# Reading a minibinder's interface with FliE

The binder covers a helical surface on FliE, a flagellar hook-basal body complex protein from Bacillota. That surface mixes nonpolar leucine, valine and methionine side chains with small polar groups and several charges.

Target sequence: MIQRIGSNLPLSQVQNVASEQKTGFGEYLKNALNEVNRLEIEADSLTKKLAAGEDIDVHTVMIATEKASIALQLTMQVRNKAVEAYNEIMRMQV

Starting minibinder, 91 residues: MSEEELAELKEQIRRQKRKVENNVWEIIDAIRAKPEPSPQAVALARFLIENHKSALRKYEEYVGDVEPEIGRLIAGYRRAIEAAEAALDAV

Computed backbone of the complex, before any changes:
Amino acid sequence: MIQRIGSNLPLSQVQNVASEQKTGFGEYLKNALNEVNRLEIEADSLTKKLAAGEDIDVHTVMIATEKASIALQLTMQVRNKAVEAYNEIMRMQV
Amino acid sequence: MSEEELAELKEQIRRQKRKVENNVWEIIDAIRAKPEPSPQAVALARFLIENHKSALRKYEEYVGDVEPEIGRLIAGYRRAIEAAEAALDAV
Repeated sequence: MIQRIGSNLPLSQVQNVASEQKTGFGEYLKNALNEVNRLEIEADSLTKKLAAGEDIDVHTVMIATEKASIALQLTMQVRNKAVEAYNEIMRMQV
Repeated sequence: MSEEELAELKEQIRRQKRKVENNVWEIIDAIRAKPEPSPQAVALARFLIENHKSALRKYEEYVGDVEPEIGRLIAGYRRAIEAAEAALDAV
């Protein structure tokens, strides 16, 4: 429902274009890094519980940490691939 | 890189440095507080440090030259990792 309104209102089109541009490269990175942060918060919680002497398996902490690490690595790789693709498209200009 | 993308990246690097200073050091301090360090605690601290080193290499590779402030943030993160590793090596 939400995505259709911008195309029907010419004056709001400037706001929708800015919002869609914000949703592009910048919003991708923001959303991906927010997901990394969420995974890191989960890993941090387990780490603190372990440090406080709770009965937490060290391997559980390592797995949670690895998930956050992989998400960060993928975020950086995808961001880099997107920049490469964008630059390739811009090179095709006459 | 947009101003928003750049700001989010800077904040992520700052968060990573804070995690070294808080979470990794929490484990190191727990190790130091005991007369005989737990092998699992040492392995966890080492694992966390190596994960931070891997993240550092990705920042250096993909964004290290984008802007001078990012370079300074990466250098601060590197120093925090090095300090934690030196402390763990001394255990």

The binder meets FliE through its first two helices. All structures and outcomes here come from computation, so each verdict reflects a modelled interface rather than an experiment. Each step is compared with the parent sequence, meaning the best design up to that point. Target residues are marked as FliE's, and all others belong to the binder.

## 1. E8D and N23E

Together, these helix 1 substitutions are predicted to be harmful. In the parent, Glu8 rests against FliE Lys30 and Asn23 hydrogen bonds to FliE Asp44. The variant cannot be placed reliably, so its contacts are unknown. Repulsion between Glu23 and that aspartate is plausible, though shortening residue 8 may also matter. Neither change is kept.

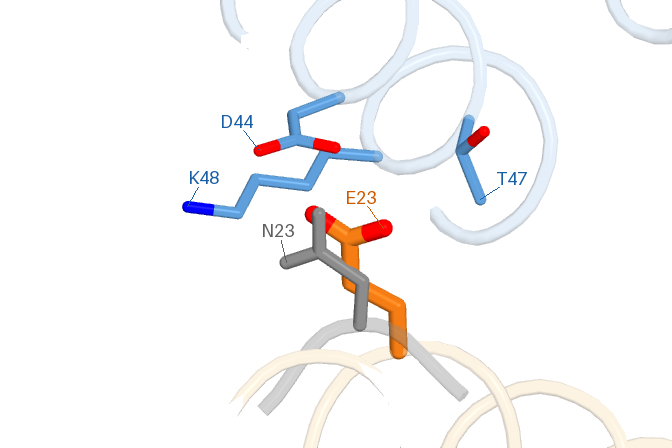
N23E beside FliE Asp44, Thr47 and Lys48, with the old side chain in gray, the new one in orange and target residues in blue. In every panel, a dashed line is a polar contact in that particular model; some don't hold up in repeat predictions, and the text doesn't count them.

## 2. E5G and Y62K

Predicted binding is sharply reduced by this pair. Glu5 on helix 1 had formed a salt bridge with FliE Arg79, while Tyr62 on helix 2 lay against FliE Met76, Gln77 and Asn80. No dependable arrangement emerges afterward. Both substitutions disturb the same end of the interface, and glycine can also loosen a helix, but the blame cannot be divided. The parent sequence stands.

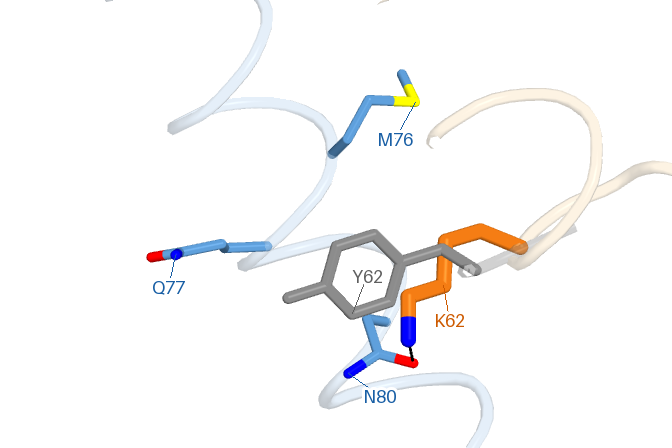
Y62K with FliE Met76, Gln77 and Asn80.

## 3. I27E

On its own, I27E is predicted to destabilize the complex. Ile27 on helix 1 sits against FliE Thr47 and Ala51, and the glutamate variant has no trustworthy docked position. These small, uncharged neighbours probably suit a hydrocarbon side chain and offer little compensation for burying a carboxylate. Isoleucine stays.

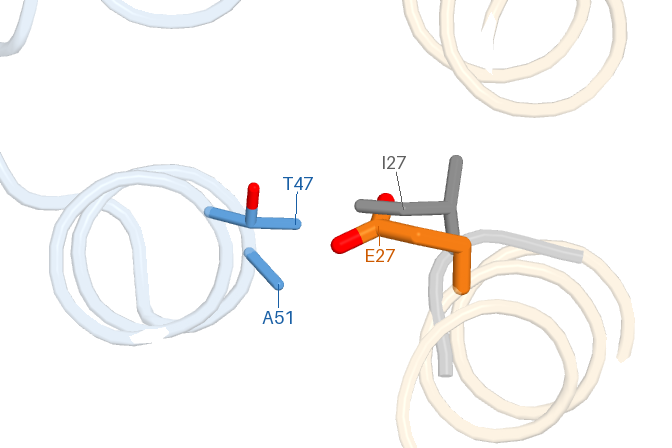
I27E next to FliE Thr47 and Ala51.

## 4. E8Y and F47V

The modelled interface deteriorates with these substitutions, and both are dropped. Before the change, Glu8 touches FliE Lys30 and Phe47 on helix 2 covers FliE Met62 and Thr65. Afterward the binder's placement is uncertain. Valine has less reach than phenylalanine and favors helices less, which could explain the loss, although the tyrosine cannot be ruled out.

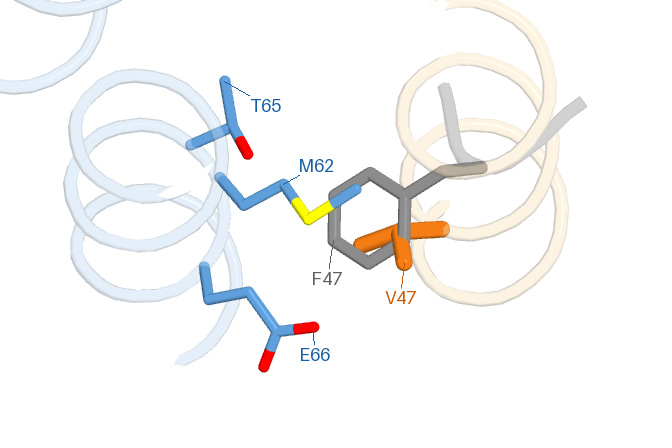
F47V facing FliE Met62, Thr65 and Glu66.

## 5. R15G and L48D

This combination is predicted to be very harmful. In the parent, Arg15 on helix 1 hydrogen bonds to FliE Asn37, and Leu48 on helix 2 leans on FliE Thr65. The variant yields no reliable complex. Glycine removes the hydrogen-bonding side chain, while aspartate puts a charge where hydrocarbon met the target. Either could be costly, and neither is retained.

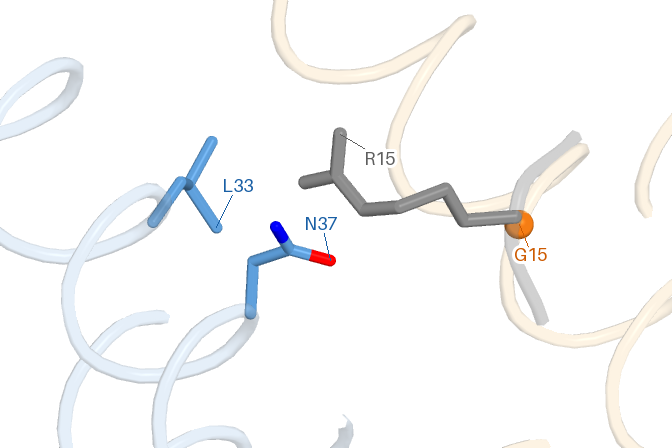
R15G near FliE Leu33 and Asn37.

## 6. E4Q and L48N

Predicted binding is essentially unchanged. Residue 4 on helix 1 has no lasting target contact in either form. Asn48 only grazes FliE Thr65, where leucine had packed, and Asn51 trades its hydrogen bond to FliE Ser69 for simple contact. Close packing at position 48 thus seems dispensable, which suggests that step 5 suffered from the new charge, the glycine or both. The starting design remains the parent.

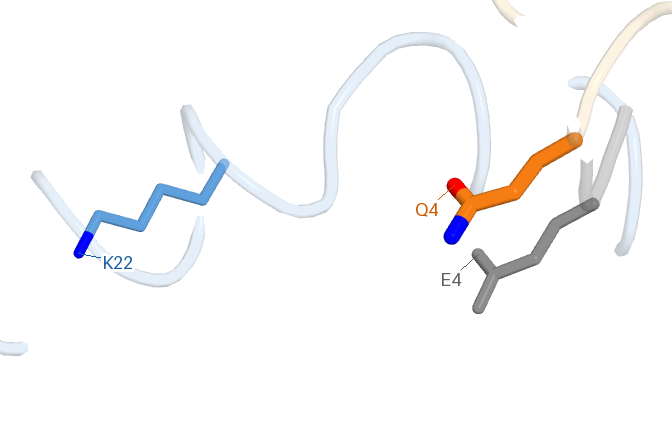
E4Q shown with FliE Lys22.

## 7. A41L

A41L is predicted to stabilize the complex. Alanine at this helix 2 position makes no consistent contact, whereas leucine reaches FliE Leu50. The likely benefit is that two nonpolar side chains now shield each other from water, and leucine also sits comfortably in a helix. As the only change, it earns the credit and enters the parent sequence.

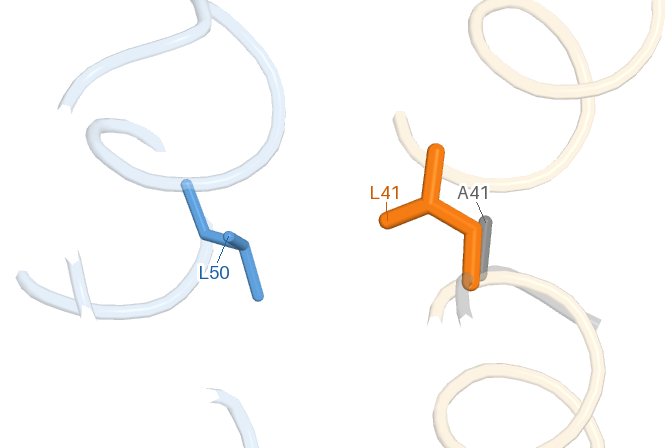
A41L alongside FliE Leu50.

## 8. L48M and Y62K

The modelled interface improves, and both substitutions carry forward. On helix 2, Met48 brushes FliE Thr47 and Thr65, replacing leucine's firmer contact with the latter. Lys62 only skims FliE Gln77 and Asn80, giving up tyrosine's packing and a backbone hydrogen bond to FliE Arg79.

Those lighter contacts do not explain the gain, but shifts elsewhere might. Phe47 now meets FliE Glu66 and Lys58 meets FliE Met76, although Tyr59 leaves FliE Leu72 and Asn51 exchanges its hydrogen bond to FliE Ser69 for packing. Since Y62K is tolerated here, E5G becomes the stronger suspect in step 2, allowing for the different parent.

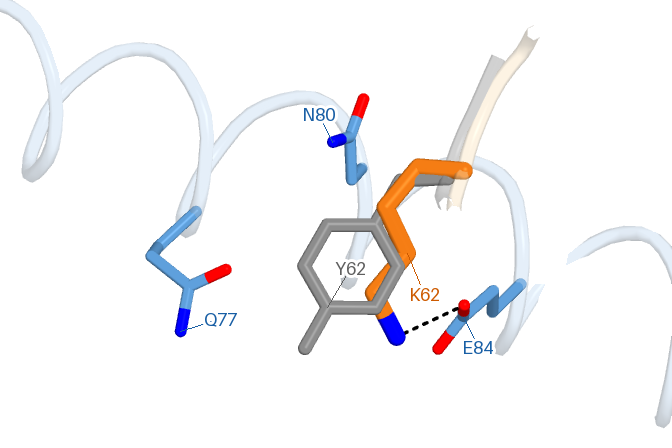
Y62K with FliE Gln77, Asn80 and Glu84, the old binder overlaid on the new pose.

## 9. Y59G

Y59G is predicted to destabilize the complex severely. Tyr59 on helix 2 presses against FliE Met76, and glycine keeps no stable contact. Lys58 also loses that methionine, and Ser54 loses a hydrogen bond to FliE Gln73. The ring probably helps seat this whole stretch of helix, and glycine's flexibility may add to the damage. Tyrosine is retained.

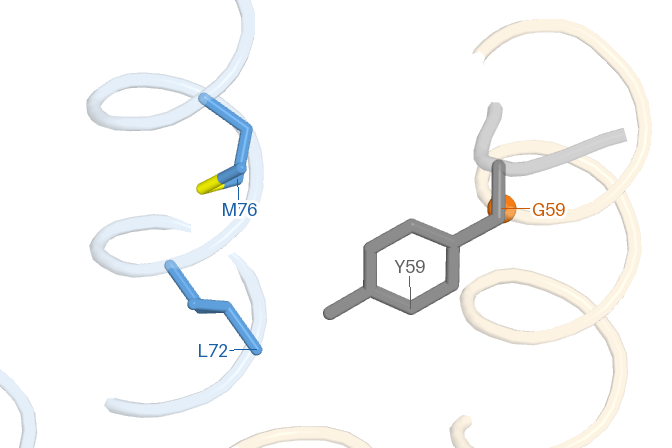
Y59G opposite FliE Leu72 and Met76.

## 10. K58Q and K62R

Predicted binding is reduced by these helix 2 substitutions. Lys58 had lain along FliE Gln73 and Met76, whereas glutamine makes only glancing contact there and with FliE Gln77. Arg62 settles against FliE Asn80 and forms a salt bridge with FliE Glu84. Arg15 gains a hydrogen bond to FliE Asn37, while Ser54 loses its own to FliE Gln73. The packing lost with Lys58's long hydrocarbon stem may outweigh the new polar contacts. The pair is discarded.

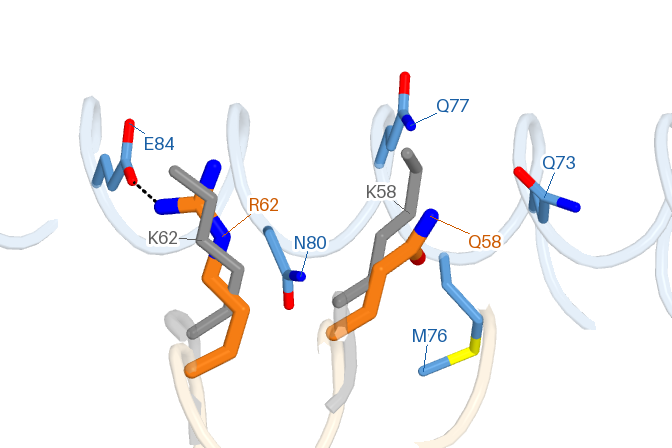
K58Q and K62R among FliE Gln73, Met76, Gln77, Asn80 and Glu84.

## 11. E26S

This substitution is predicted to be harmless. Glu26 on helix 1 lies against FliE Lys48, while serine just reaches FliE Ala51. Despite the opposite charges, the glutamate-lysine contact apparently contributes little. With nothing gained, the parent keeps Glu26.

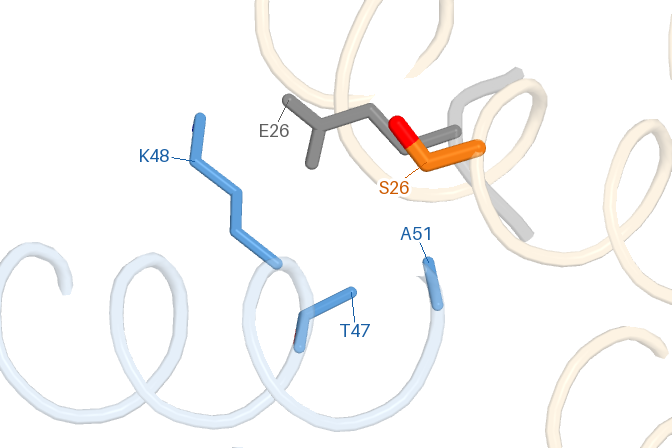
E26S near FliE Thr47, Lys48 and Ala51.

## 12. E8I and S54Q

The pair is predicted to be harmful and is set aside. On helix 1, Ile8 packs against FliE Leu29, where glutamate only brushed FliE Leu29 and Leu33. On helix 2, Gln54 preserves serine's hydrogen bond to FliE Gln73. Gln12 also gains contact with FliE Leu33, and Arg15 touches and hydrogen bonds to FliE Asn37. These contacts look favorable and leave the decline unexplained.

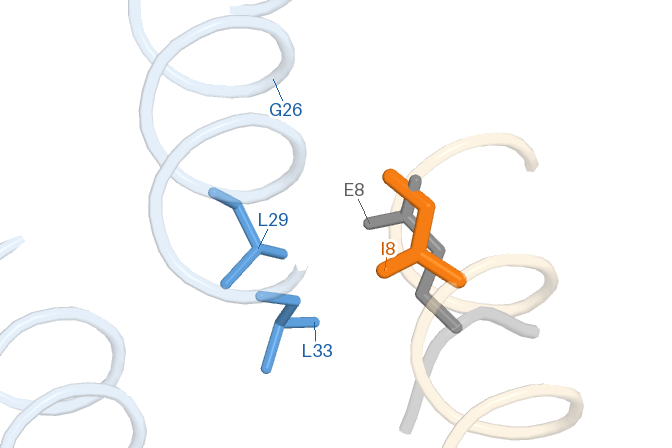
E8I with FliE Gly26, Leu29 and Leu33.

## 13. E26D and K62Y

These substitutions leave predicted binding about where it was. The shorter Asp26 has only faint contact with FliE Lys48 and Ala51. Tyr62 replaces lysine's light touch with packing against FliE Arg79 and Asn80, but Ser54 loses its hydrogen bond to FliE Gln73. Gains and losses may cancel, or each may be small. The parent sequence stays as it is.

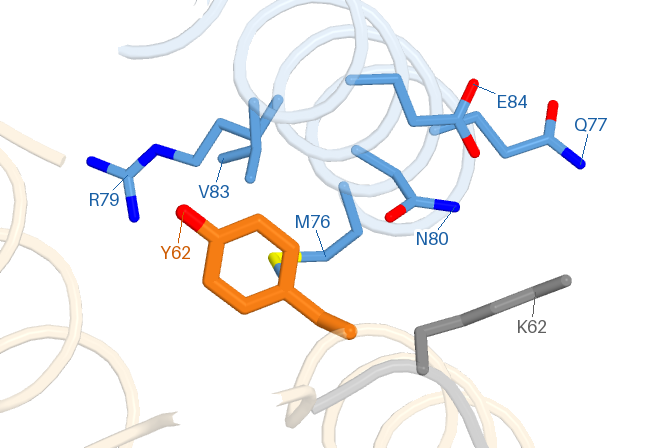
K62Y amid FliE Met76, Gln77, Arg79, Asn80, Val83 and Glu84.

## 14. K10R and N51Q

Taken together, these changes are predicted to be harmless. Residue 10 on helix 1 has no steady partner on FliE either way. On helix 2, Gln51 keeps asparagine's contact with FliE Ser69 and adds a hydrogen bond. Either amide seems to suit that small hydroxyl side chain, and the variant is not adopted.

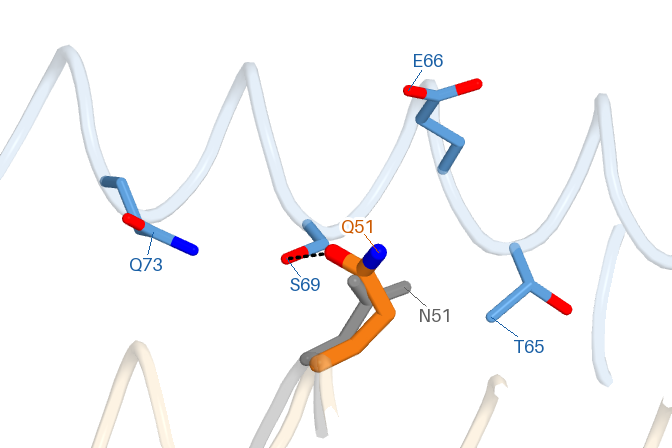
N51Q beside FliE Thr65, Glu66, Ser69 and Gln73.

## 15. K19R and A55I

Predicted binding is improved, and both substitutions join the parent. On helix 1, Arg19 keeps lysine's packing against FliE Glu40 and its salt bridge to FliE Asp44, and now pairs with the charge of that glutamate too. Arginine's broad guanidinium group is well suited to spanning neighbouring carboxylates.

On helix 2, Ala55 scarcely reached FliE Gln73 and Met76, whereas isoleucine nestles against FliE Ser69, Leu72 and Gln73, apparently filling spare room. Gln12 loses contact with FliE Leu72. Either substitution, or both, could supply the gain.

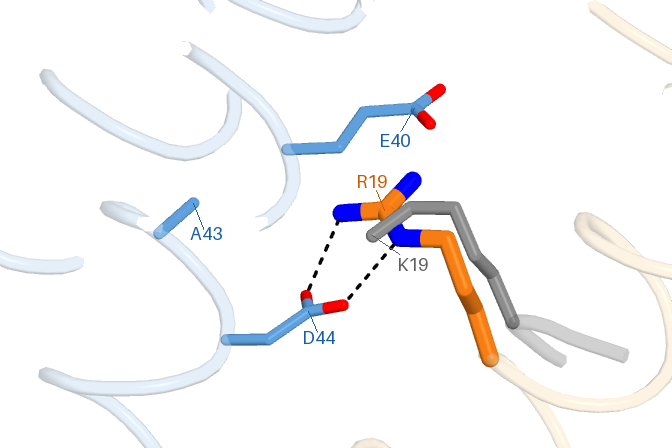
K19R facing FliE Glu40, Ala43 and Asp44.

## 16. K62Y and V63Y

This helix 2 pair is predicted to be helpful and is carried forward. Lys62 had contacted only FliE Asn80, while tyrosine spreads across FliE Met76, Gln77 and Asn80. Tyr63 lightly touches FliE Met76 and Arg79, where valine had no regular contact. Aromatic cover around the methionine is a reasonable explanation. However, K62Y brought no net gain in step 13, so the benefit may depend on Tyr63 or the updated parent, or E26D may have masked it.

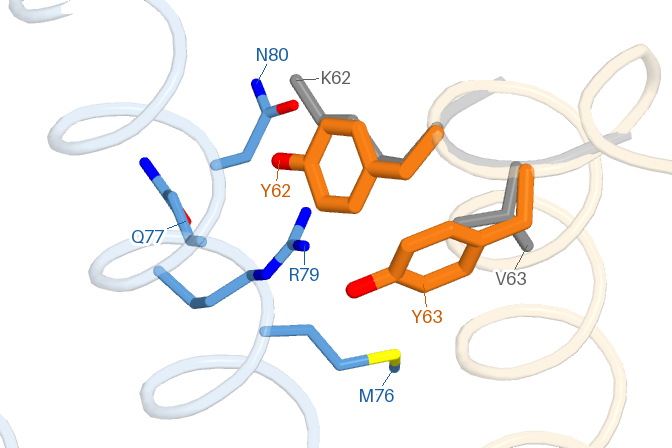
K62Y and V63Y with FliE Met76, Gln77, Arg79 and Asn80.

## 17. N51W and I55W

The modelled interface deteriorates badly with these helix 2 tryptophans. Trp51 contacts FliE Thr65 and Ser69, hydrogen bonding to the threonine's backbone instead of the serine. Trp55 retains only FliE Leu72 among isoleucine's partners. Farther away, Glu5 loses its salt bridge to FliE Arg79, Gln16 leaves FliE Leu72, and Gln40 leaves FliE Val58. Losses at both ends suggest that bulk in the middle pushes the binder out of position. Both substitutions are rejected.

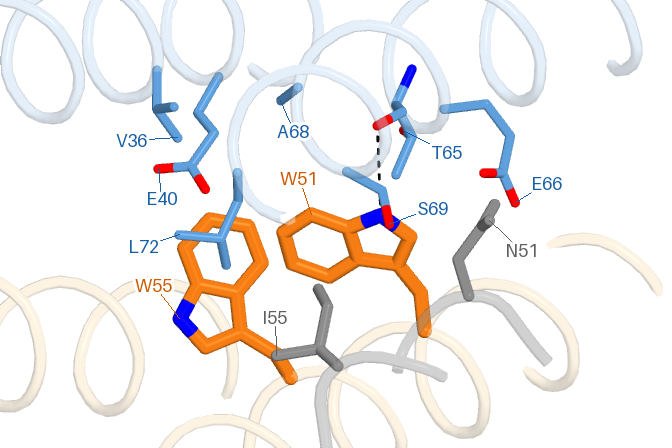
N51W and I55W with FliE residues including Thr65, Ser69 and Leu72.

## The resulting design

The best design comes from step 16, and its modelled interface is confidently placed and far better than that of the start. It carries K19R, A41L, L48M, A55I and V63Y, with position 62 back at its original tyrosine.

Final sequence: MSEEELAELKEQIRRQKRRVENNVWEIIDAIRAKPEPSPQLVALARFMIENHKSILRKYEEYYGDVEPEIGRLIAGYRRAIEAAEAALDAV

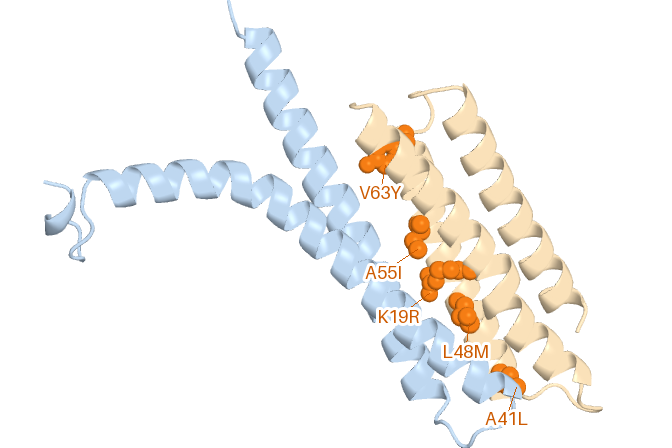
The whole final complex, with FliE in pale blue, the binder in pale orange and side chains that differ from the start as orange spheres.

## What FliE wants from a binder

The predictions favor nonpolar and aromatic packing along helix 2. The clearest evidence, from single substitutions, supports Leu41 against FliE Leu50 and Tyr59 against FliE Met76. Paired changes also point to Phe47 over FliE Met62, medium-sized Ile55 by FliE Leu72, and long Lys58 with tyrosines at 62 and 63 around FliE Met76. An amide at 51 fits FliE Ser69.

On helix 1, they favor hydrophobic Ile27 against FliE Thr47 and Ala51. Less directly, they support complementary polar groups: Arg15 and Arg19 toward FliE Asn37, Glu40 and Asp44, neutral Asn23 beside FliE Asp44, and Glu5 opposite FliE Arg79. Positions 4, 10 and 26 tolerate the changes tried.

The predictions argue against glycine at contact positions, acidic side chains at 27 and possibly at 23 and 48, and paired tryptophans at the centre. Added contacts alone do not guarantee better predicted binding, so judge each substitution by what happens across the whole interface.